# A nanobody against a DUF559 domain-containing protein

The target is a DUF559 domain-containing protein from Hyphomicrobiales.

Target sequence: MPHSNITPKTRERARKLRTELTRAEAKMWNLLRDFRPRGARFRRETPIGPYIADFAWLSKKVVIEVDGDSHETVAGRAHDNVRDAWMKDQGYTVLRFDNSDLIDAEDHVFLEIEKAISTYLDDH

Starting nanobody, numbered sequentially along the chain: QVQLQESGGGLVQAGGSLRLSCAASGNININTEFGWYRQAPGKEREFVAGIVRSVTAYADSVKGRFTISRDNAKNTVYLQMNSLKPEDTAVYYCAAFIPRTNTTYWGQGTQVTVSS

This is the structural model for those sequences.
Amino acid sequence: MPHSNITPKTRERARKLRTELTRAEAKMWNLLRDFRPRGARFRRETPIGPYIADFAWLSKKVVIEVDGDSHETVAGRAHDNVRDAWMKDQGYTVLRFDNSDLIDAEDHVFLEIEKAISTYLDDH
Amino acid sequence: QVQLQESGGGLVQAGGSLRLSCAASGNININTEFGWYRQAPGKEREFVAGIVRSVTAYADSVKGRFTISRDNAKNTVYLQMNSLKPEDTAVYYCAAFIPRTNTTYWGQGTQVTVSS
Repeated sequence: MPHSNITPKTRERARKLRTELTRAEAKMWNLLRDFRPRGARFRRETPIGPYIADFAWLSKKVVIEVDGDSHETVAGRAHDNVRDAWMKDQGYTVLRFDNSDLIDAEDHVFLEIEKAISTYLDDH
Repeated sequence: QVQLQESGGGLVQAGGSLRLSCAASGNININTEFGWYRQAPGKEREFVAGIVRSVTAYADSVKGRFTISRDNAKNTVYLQMNSLKPEDTAVYYCAAFIPRTNTTYWGQGTQVTVSS
């Protein structure tokens, strides 16, 4: 997208999307903290090589990404492909959830994460 | 700020080869992700190939025919295009993505025309 002409209506939509993404990221962080007593060690906004992961458990090479609507663009999807290729090359497992999943289906997100990291969790 | 200048486009017969170059300047480092995109008239811009550090990714339509590479000393990214087809005709754009700021910069494009 070489140029962006922003109208008042388009600017309002952009602010709404950023607000919804921030809310979803807060929900994800609170959800991930429920795994901390069970041994999980996720950090927010974690640098990994050329990228900054939304959430990462570095010692187990688990990355969790919360995607907003911007990933529906051609450039956004292509960037995800290059980023995911790099993460896979480095041995990371990437879990990716839509913004709406966290807002509308948080219990499902919790179960998906638990399933993916179950072998790393403590018995307590 | 990042500035990108593509070169190397032109007219080529089907089955031929071209090498595109993208000279990058400005706030570039090892973490900068580079990519090639293309847009044919009346179509959406589509991903062709990308590179970050030494890891590459390709669109299925170009795998095995196109190779992306990066020369860090020259701050230049290349797209070697072999076995060209008329379907490859498009304006090719270089892009630089800065992950830390989530910002994409675009070049002005270079025309590639593949005749049958």

Every structure and outcome described here comes from computation, and none from a laboratory measurement.

## The loops facing the target's Pro50, Tyr51 and His79

The first design carries E33N/I51D. In the starting nanobody, the first incumbent, Glu33 of CDR1 hydrogen-bonds to the target's Tyr51 and His79 and lies against its Val82, while Ile51 of CDR2 only grazes Val82. The predicted verdict is strongly destabilizing for binding. No reliable complex emerges, so the new contacts are unknown. Asparagine is shorter than glutamate and uncharged, and may fail to reach both partners, while aspartate puts a charge at a position that usually faces the nanobody's core. Either could be responsible.

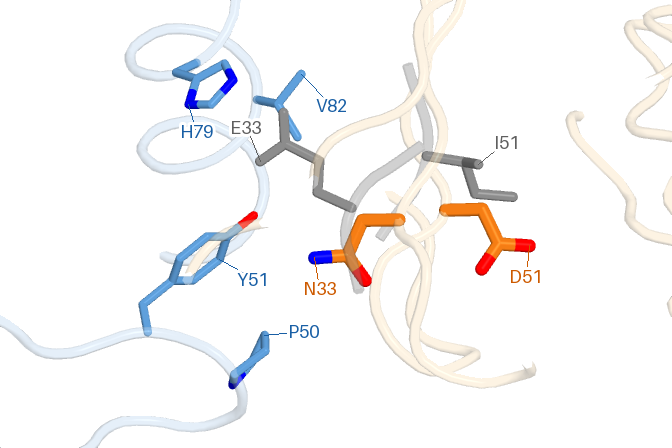
E33N/I51D near the target's Pro50, Tyr51, His79 and Val82, with old side chains in gray, new ones in orange and target residues in blue. Only one of the repeated predictions is pictured each time, with dashes for its possible hydrogen bonds; some don't hold up in repeat predictions, and the text doesn't count them.

The next design makes R53W/S54G in CDR2, where Arg53 touches the target's Gly49 and Ser54 has no lasting partner. Predicted binding moves neither up nor down, and the incumbent stays. Trp53 spreads across the target's Gly49, Pro50 and Trp86, and Gly54 remains out of contact. A flat indole suits such a surface, but any benefit may be offset by the flexibility that glycine adds to the loop.

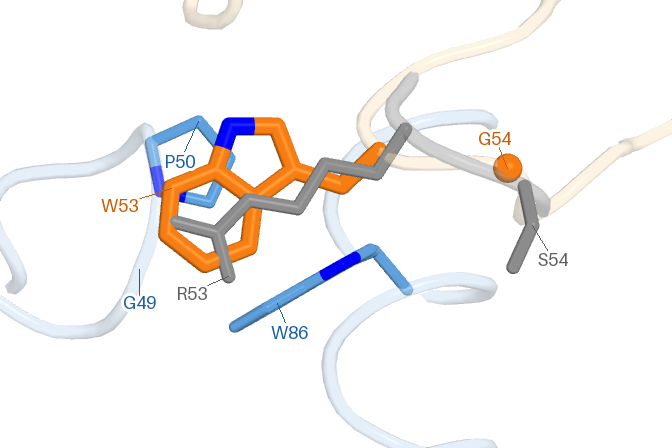
R53W/S54G beside the target's Gly49, Pro50 and Trp86.

E33T/P99I alters the hydrogen-bonding Glu33 together with Pro99 of CDR3, which rests on the target's Tyr51. Bearing these replacements, the nanobody is predicted to bind less strongly. It also settles into a different pose, with both new residues against the target's Phe110. Each of the old residues touched target Tyr51, so losing them together plausibly leaves too little to hold the original site.

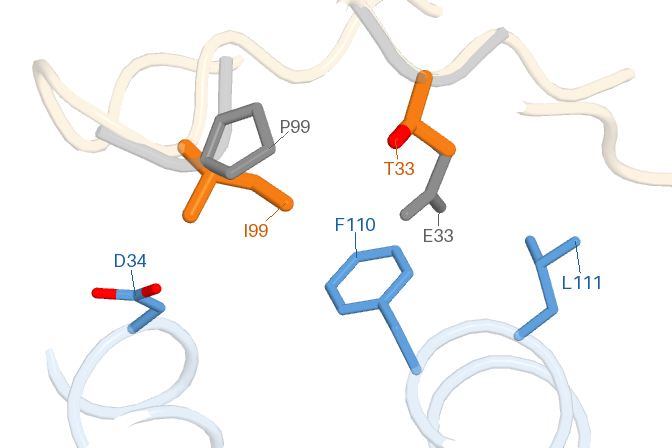
E33T/P99I, with the old binder laid onto the new pose, near the target's Asp34, Phe110 and Leu111.

Consider T56D/R100K, where Thr56 of CDR2 brushes the target's Ala85 and Arg100 of CDR3 makes no persistent contact. The pair is expected to leave binding much as it is, and is not kept. Neither new residue engages the target steadily. Both positions seem peripheral in this design, which would explain why an added charge and an exchange of basic side chains matter little.

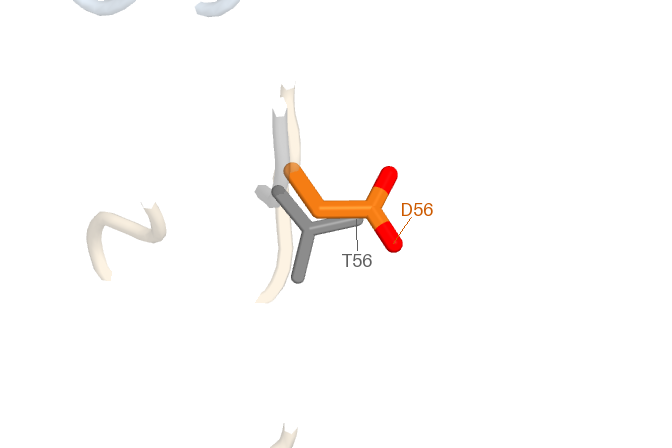
T56D, with no target residue close enough to be drawn.

## The surface around the target's Val82

A57F/F97N replaces Ala57 of CDR2, which meets the target's Val82, and Phe97 of CDR3, which lies against the target's His79. The computed verdict is strongly destabilizing, and the nanobody cannot be placed with confidence. A phenyl ring may be too large for the space that a methyl group occupies beside the target helix. Asparagine also withdraws a nonpolar surface from His79, and the two effects cannot be separated.

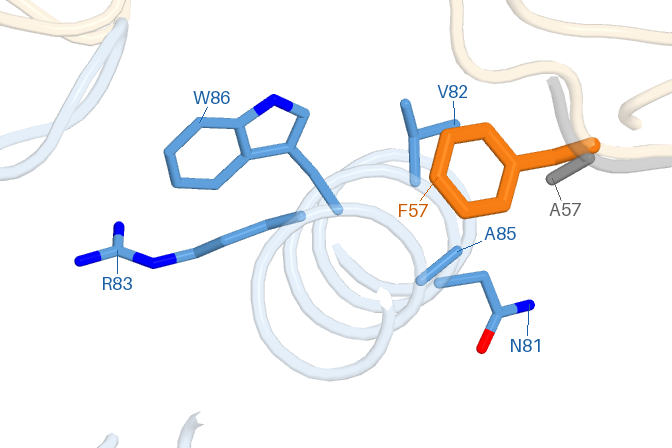
A57F, with the variant laid onto the earlier design's pose, near the target's Asn81, Val82, Arg83, Ala85 and Trp86.

In N31S/V52F, the outgoing Asn31 of CDR1 touches the target's Pro50, and Val52 of CDR2 nestles among the target's Pro50, Tyr51, Val82 and Trp86. Modelled binding moves sharply downward, with no dependable pose to inspect. Valine already appears to fill this hydrophobic hollow, so phenylalanine may push the partners apart. The shortening at binder position 31 could contribute too.

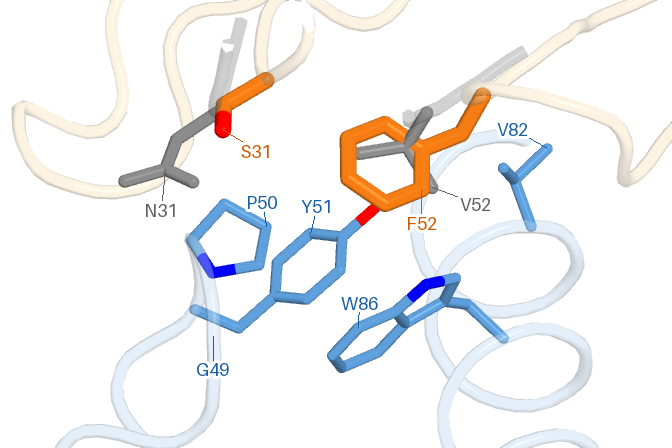
V52F/N31S among the target's Gly49, Pro50, Tyr51, Val82 and Trp86.

E33I/R53I puts isoleucine in place of Glu33, the partner of the target's Tyr51 and His79, and of Arg53, which touches the target's Gly49. The resulting nanobody is predicted to bind far less strongly, and its position on the target is unresolved. An isoleucine side chain cannot form either of glutamate's hydrogen bonds. That loss is the likelier cause, since three different replacements of Glu33 have now accompanied a decline, though none was made alone.

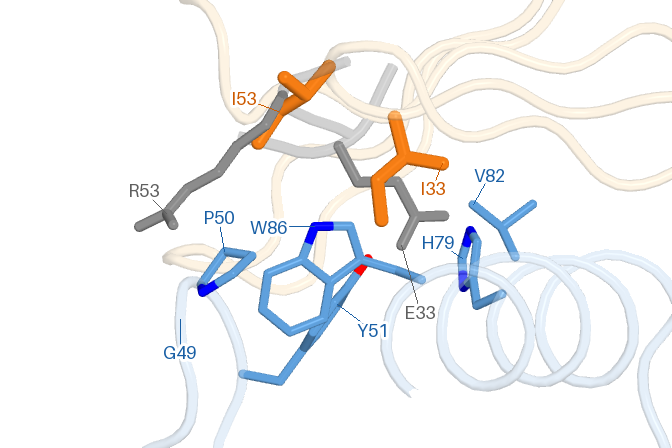
E33I/R53I near the target's Gly49, Pro50, Tyr51, His79, Val82 and Trp86.

Take I51T/V52L, which changes the binder's Ile51, in slight contact with the target's Val82, and its neighbour Val52 in the hollow beside the target's Trp86. This pair is expected to worsen binding greatly, and yields no trustworthy complex. Leucine is hydrophobic like valine, but it is longer and branches farther from the backbone, so it may fit poorly. Threonine might also loosen the support beneath the loop.

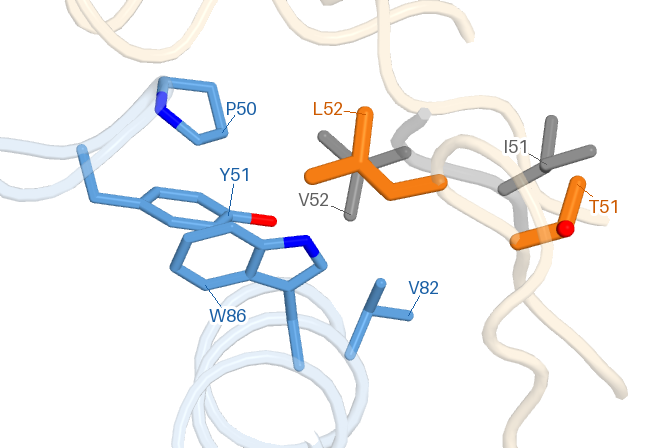
V52L/I51T near the target's Pro50, Tyr51, Val82 and Trp86.

I51S/F97T again changes Ile51, at the edge of the target's Val82, now with Phe97, which faces the target's His79. The predicted verdict is neutral, so the incumbent stands. Ser51 still grazes Val82, and Thr97 still meets His79. Neither large side chain appears indispensable. Tolerance of serine also suggests that the preceding design suffered more from Leu52 than from a small polar residue at binder position 51.

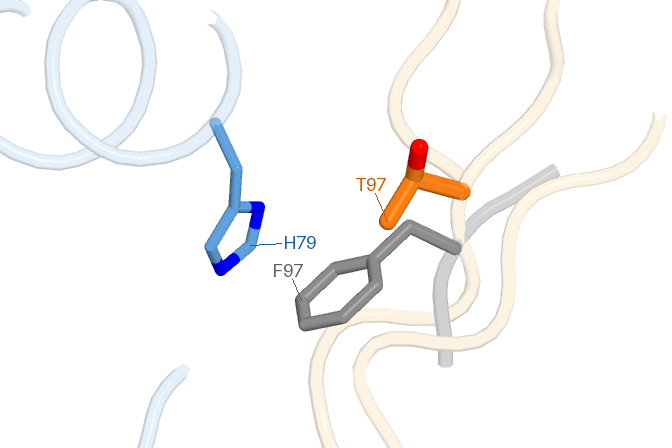
F97T beside the target's His79.

N31L/F97I places aliphatic side chains where Asn31 touches the target's Pro50 and Phe97 touches its His79. Computed binding drops steeply, and no convincing pose is found. The earlier contacts do not explain this well. Because the similarly branched threonine is tolerated at position 97, suspicion falls somewhat on the loss of Asn31, although isoleucine's greater bulk and lack of a hydroxyl could also matter.

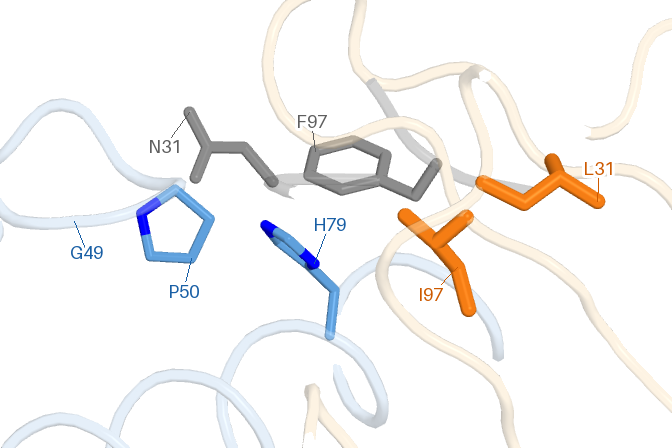
F97I/N31L near the target's Gly49, Pro50 and His79.

V52L/R100A pairs a replacement of Val52, surrounded by the target's Pro50, Tyr51, Val82 and Trp86, with one of Arg100, which has no regular partner. With both, the nanobody is predicted to bind less strongly, and its placement is again uncertain. Leu52 has now accompanied a decline alongside two different replacements. This strengthens the inference that the hollow selects for shape as well as hydrophobicity.

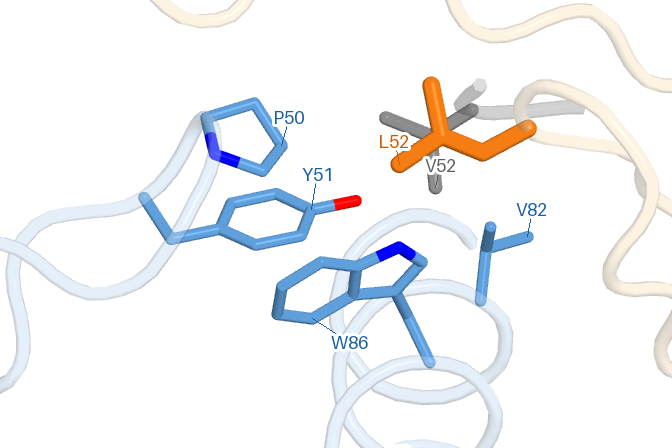
V52L among the target's Pro50, Tyr51, Val82 and Trp86.

## The rim at the target's Gly49 and His79

Consider R53W/F97Y, made where Arg53 touches the target's Gly49 and Phe97 lies on its His79. The pair is expected to improve binding, and this design becomes the incumbent. Trp53 again covers the target's Gly49, Pro50 and Trp86, while Tyr97 keeps a ring against His79. The indole probably buries more nonpolar surface, and tyrosine's hydroxyl may suit the polar surroundings of a histidine, though no hydrogen bond from it is seen. Since Trp53 brought no gain alongside Gly54, the benefit may come from Tyr97, from retaining Ser54 next to the tryptophan, or from both.

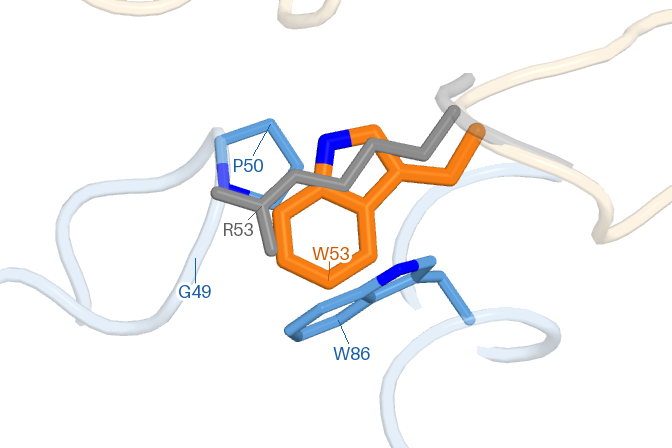
R53W against the target's Gly49, Pro50 and Trp86.

T56A/T104D is built on this new incumbent, in which Thr56 skims the target's Ala85 and Thr104 of CDR3 hydrogen-bonds to its His79. The computed verdict is stabilizing for binding, and both replacements are carried forward. Ala56 keeps the light touch, Asp104 keeps the hydrogen bond, and the binder's Arg100 now reaches the target's Ile52. A carboxylate is a strong acceptor for a histidine NH and could add charge attraction if the ring is protonated. That is a plausible source of the gain, but a contribution from Ala56 cannot be excluded.

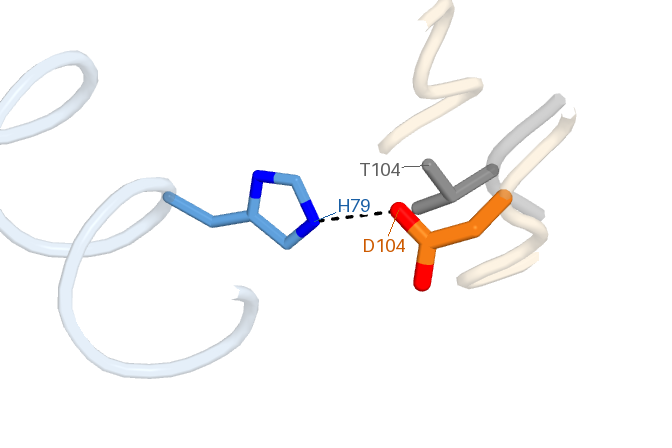
T104D beside the target's His79.

N31A/P99G trims Asn31, which touches the target's Pro50, and Pro99, which in the incumbent rests on both Pro50 and Tyr51 of the target. Predicted binding moves far downward. Ala31 still reaches Pro50, but Gly99 has no stable contact. Glycine removes the ring that lay against the target's tyrosine and frees a backbone that proline restrains, probably making CDR3 costlier to order. The loss of the Asn31 amide may add to this.

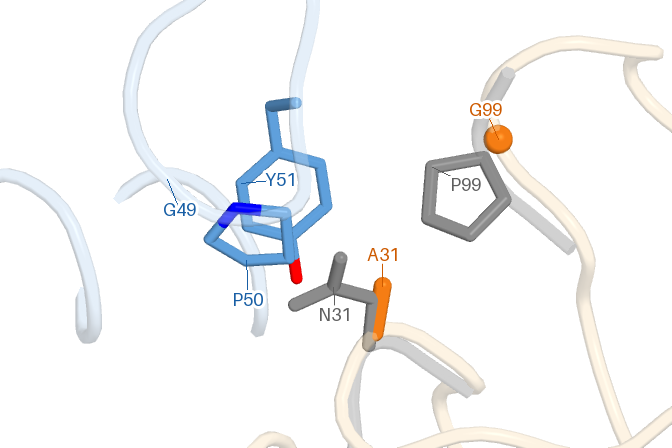
N31A/P99G near the target's Gly49, Pro50 and Tyr51.

A56Q/Y97F enlarges Ala56, which just reaches the target's Ala85, and removes the hydroxyl from Tyr97, which lies on the target's His79. So altered, the nanobody is predicted to bind much less strongly than the incumbent. Gln56 finds no steady partner, while Phe97 retains the His79 contact. Such small differences in contact do not account for the size of the drop. The result is consistent with a useful hydroxyl at position 97, but glutamine may carry its own cost.

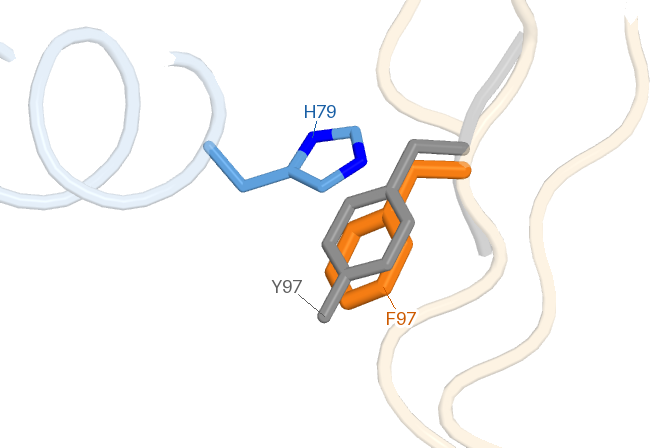
Y97F beside the target's His79.

## The target's helix and Pro50 turn

Take F34L/A57V, in which Phe34 of CDR1 has no sustained contact with the target and Ala57 meets the target's Val82. These replacements are expected to improve binding, and the design becomes the incumbent. Val57 stays against Val82, and Leu34 remains out of contact. Nearby, the binder's Glu33 comes to lie against target Tyr51, while its Val52 loses touch with that tyrosine and its framework Phe47 with target Val82. Valine may fill the space beside the helix better than alanine without the bulk of phenylalanine. Leu34 could equally act from within, by adjusting how CDR1 sits.

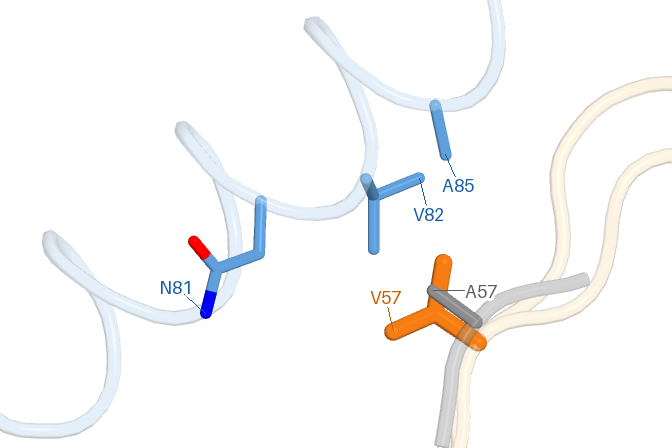
A57V near the target's Asn81, Val82 and Ala85.

N31Y/V52I enlarges Asn31, on the target's Pro50, and Val52, now against the target's Pro50, Val82 and Trp86. The predicted verdict is strongly destabilizing. Tyr31 keeps the Pro50 contact, Ile52 of the binder adds one with target Tyr51, and Pro99 also reaches Pro50. However, Glu33 no longer lies against Tyr51, and Trp53 loses the target's Gly49 and Pro50. The added bulk appears to displace well-seated neighbours, so new contacts come at the expense of existing ones.

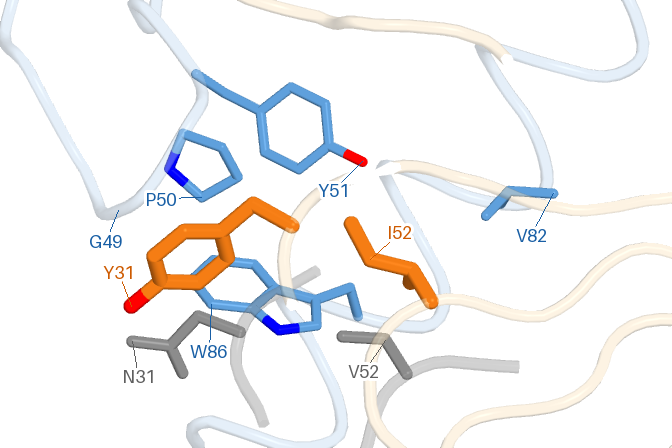
V52I/N31Y among the target's Gly49, Pro50, Tyr51, Val82 and Trp86.

N31R/P99T replaces Asn31, beside the target's Pro50, and Pro99, on the target's Tyr51. Modelled binding falls far below that of the incumbent, and no credible pose remains. Arginine may be hard to accommodate at this turn, and threonine lacks proline's ring and rigidity. Both positions have fared badly in every pairing, although neither has been changed alone.

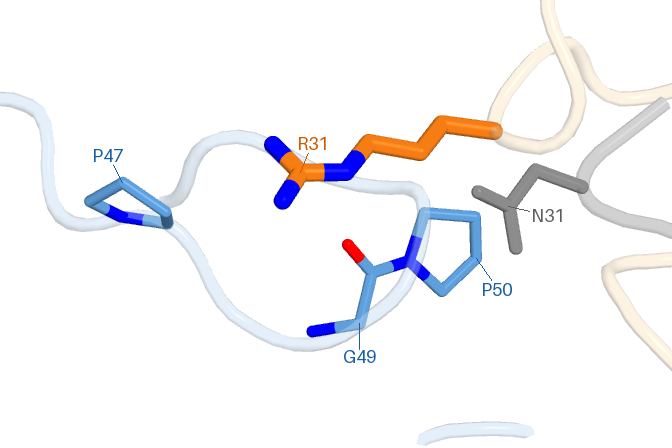
N31R near the target's Pro47, Gly49 and Pro50.

## The assembled interface

The best design overall is the one that introduces F34L/A57V, and it differs from the start by F34L/R53W/T56A/A57V/F97Y/T104D. It is predicted to bind far better than the starting nanobody, with a confidently modelled interface.

Final sequence: QVQLQESGGGLVQAGGSLRLSCAASGNININTELGWYRQAPGKEREFVAGIVWSVAVYADSVKGRFTISRDNAKNTVYLQMNSLKPEDTAVYYCAAYIPRTNTDYWGQGTQVTVSS

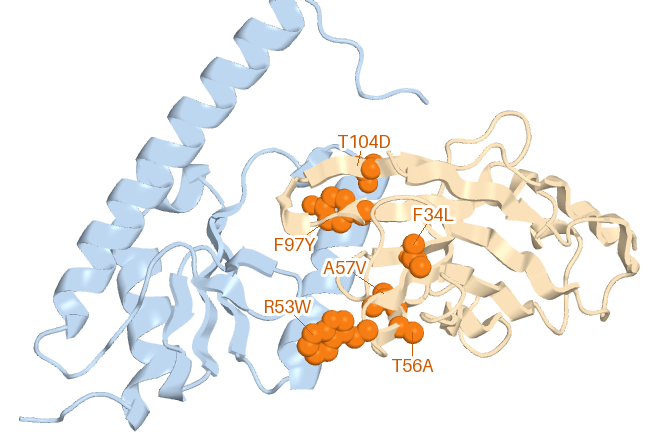
The whole final complex, with the target in pale blue, the binder in pale orange and the side chains that differ from the start as orange spheres.

The predictions favor a binder that spans the target's Gly49 to Ile52 segment and the helical face from Val74 to Asp89. At the polar centre, they favor acidic side chains: Glu33 hydrogen-bonded to the target's Tyr51 and His79, and Asp104 to His79. Tyrosine at binder position 97 is the preferred neighbour for that histidine.

The nonpolar surface calls for carefully sized side chains. The favored binder has valine at 52 among the target's Pro50, Val82 and Trp86, valine at 57 against Val82, and a broad tryptophan at 53 over Gly49, Pro50 and Trp86. It keeps Asn31 on target Pro50 and Pro99 on target Tyr51. Its unchanged Tyr37, Phe47 and Val55 line the helix, while Arg100 touches target Ile52 and hydrogen-bonds to the backbone of target Gly49.

The predictions disfavor giving up the binder's Glu33, Asn31 or Pro99, enlarging its Val52 even slightly, and placing a large ring at its position 57. Because every replacement was tested with a partner, these preferences are inferences, best supported where the same position gives the same result in different pairings.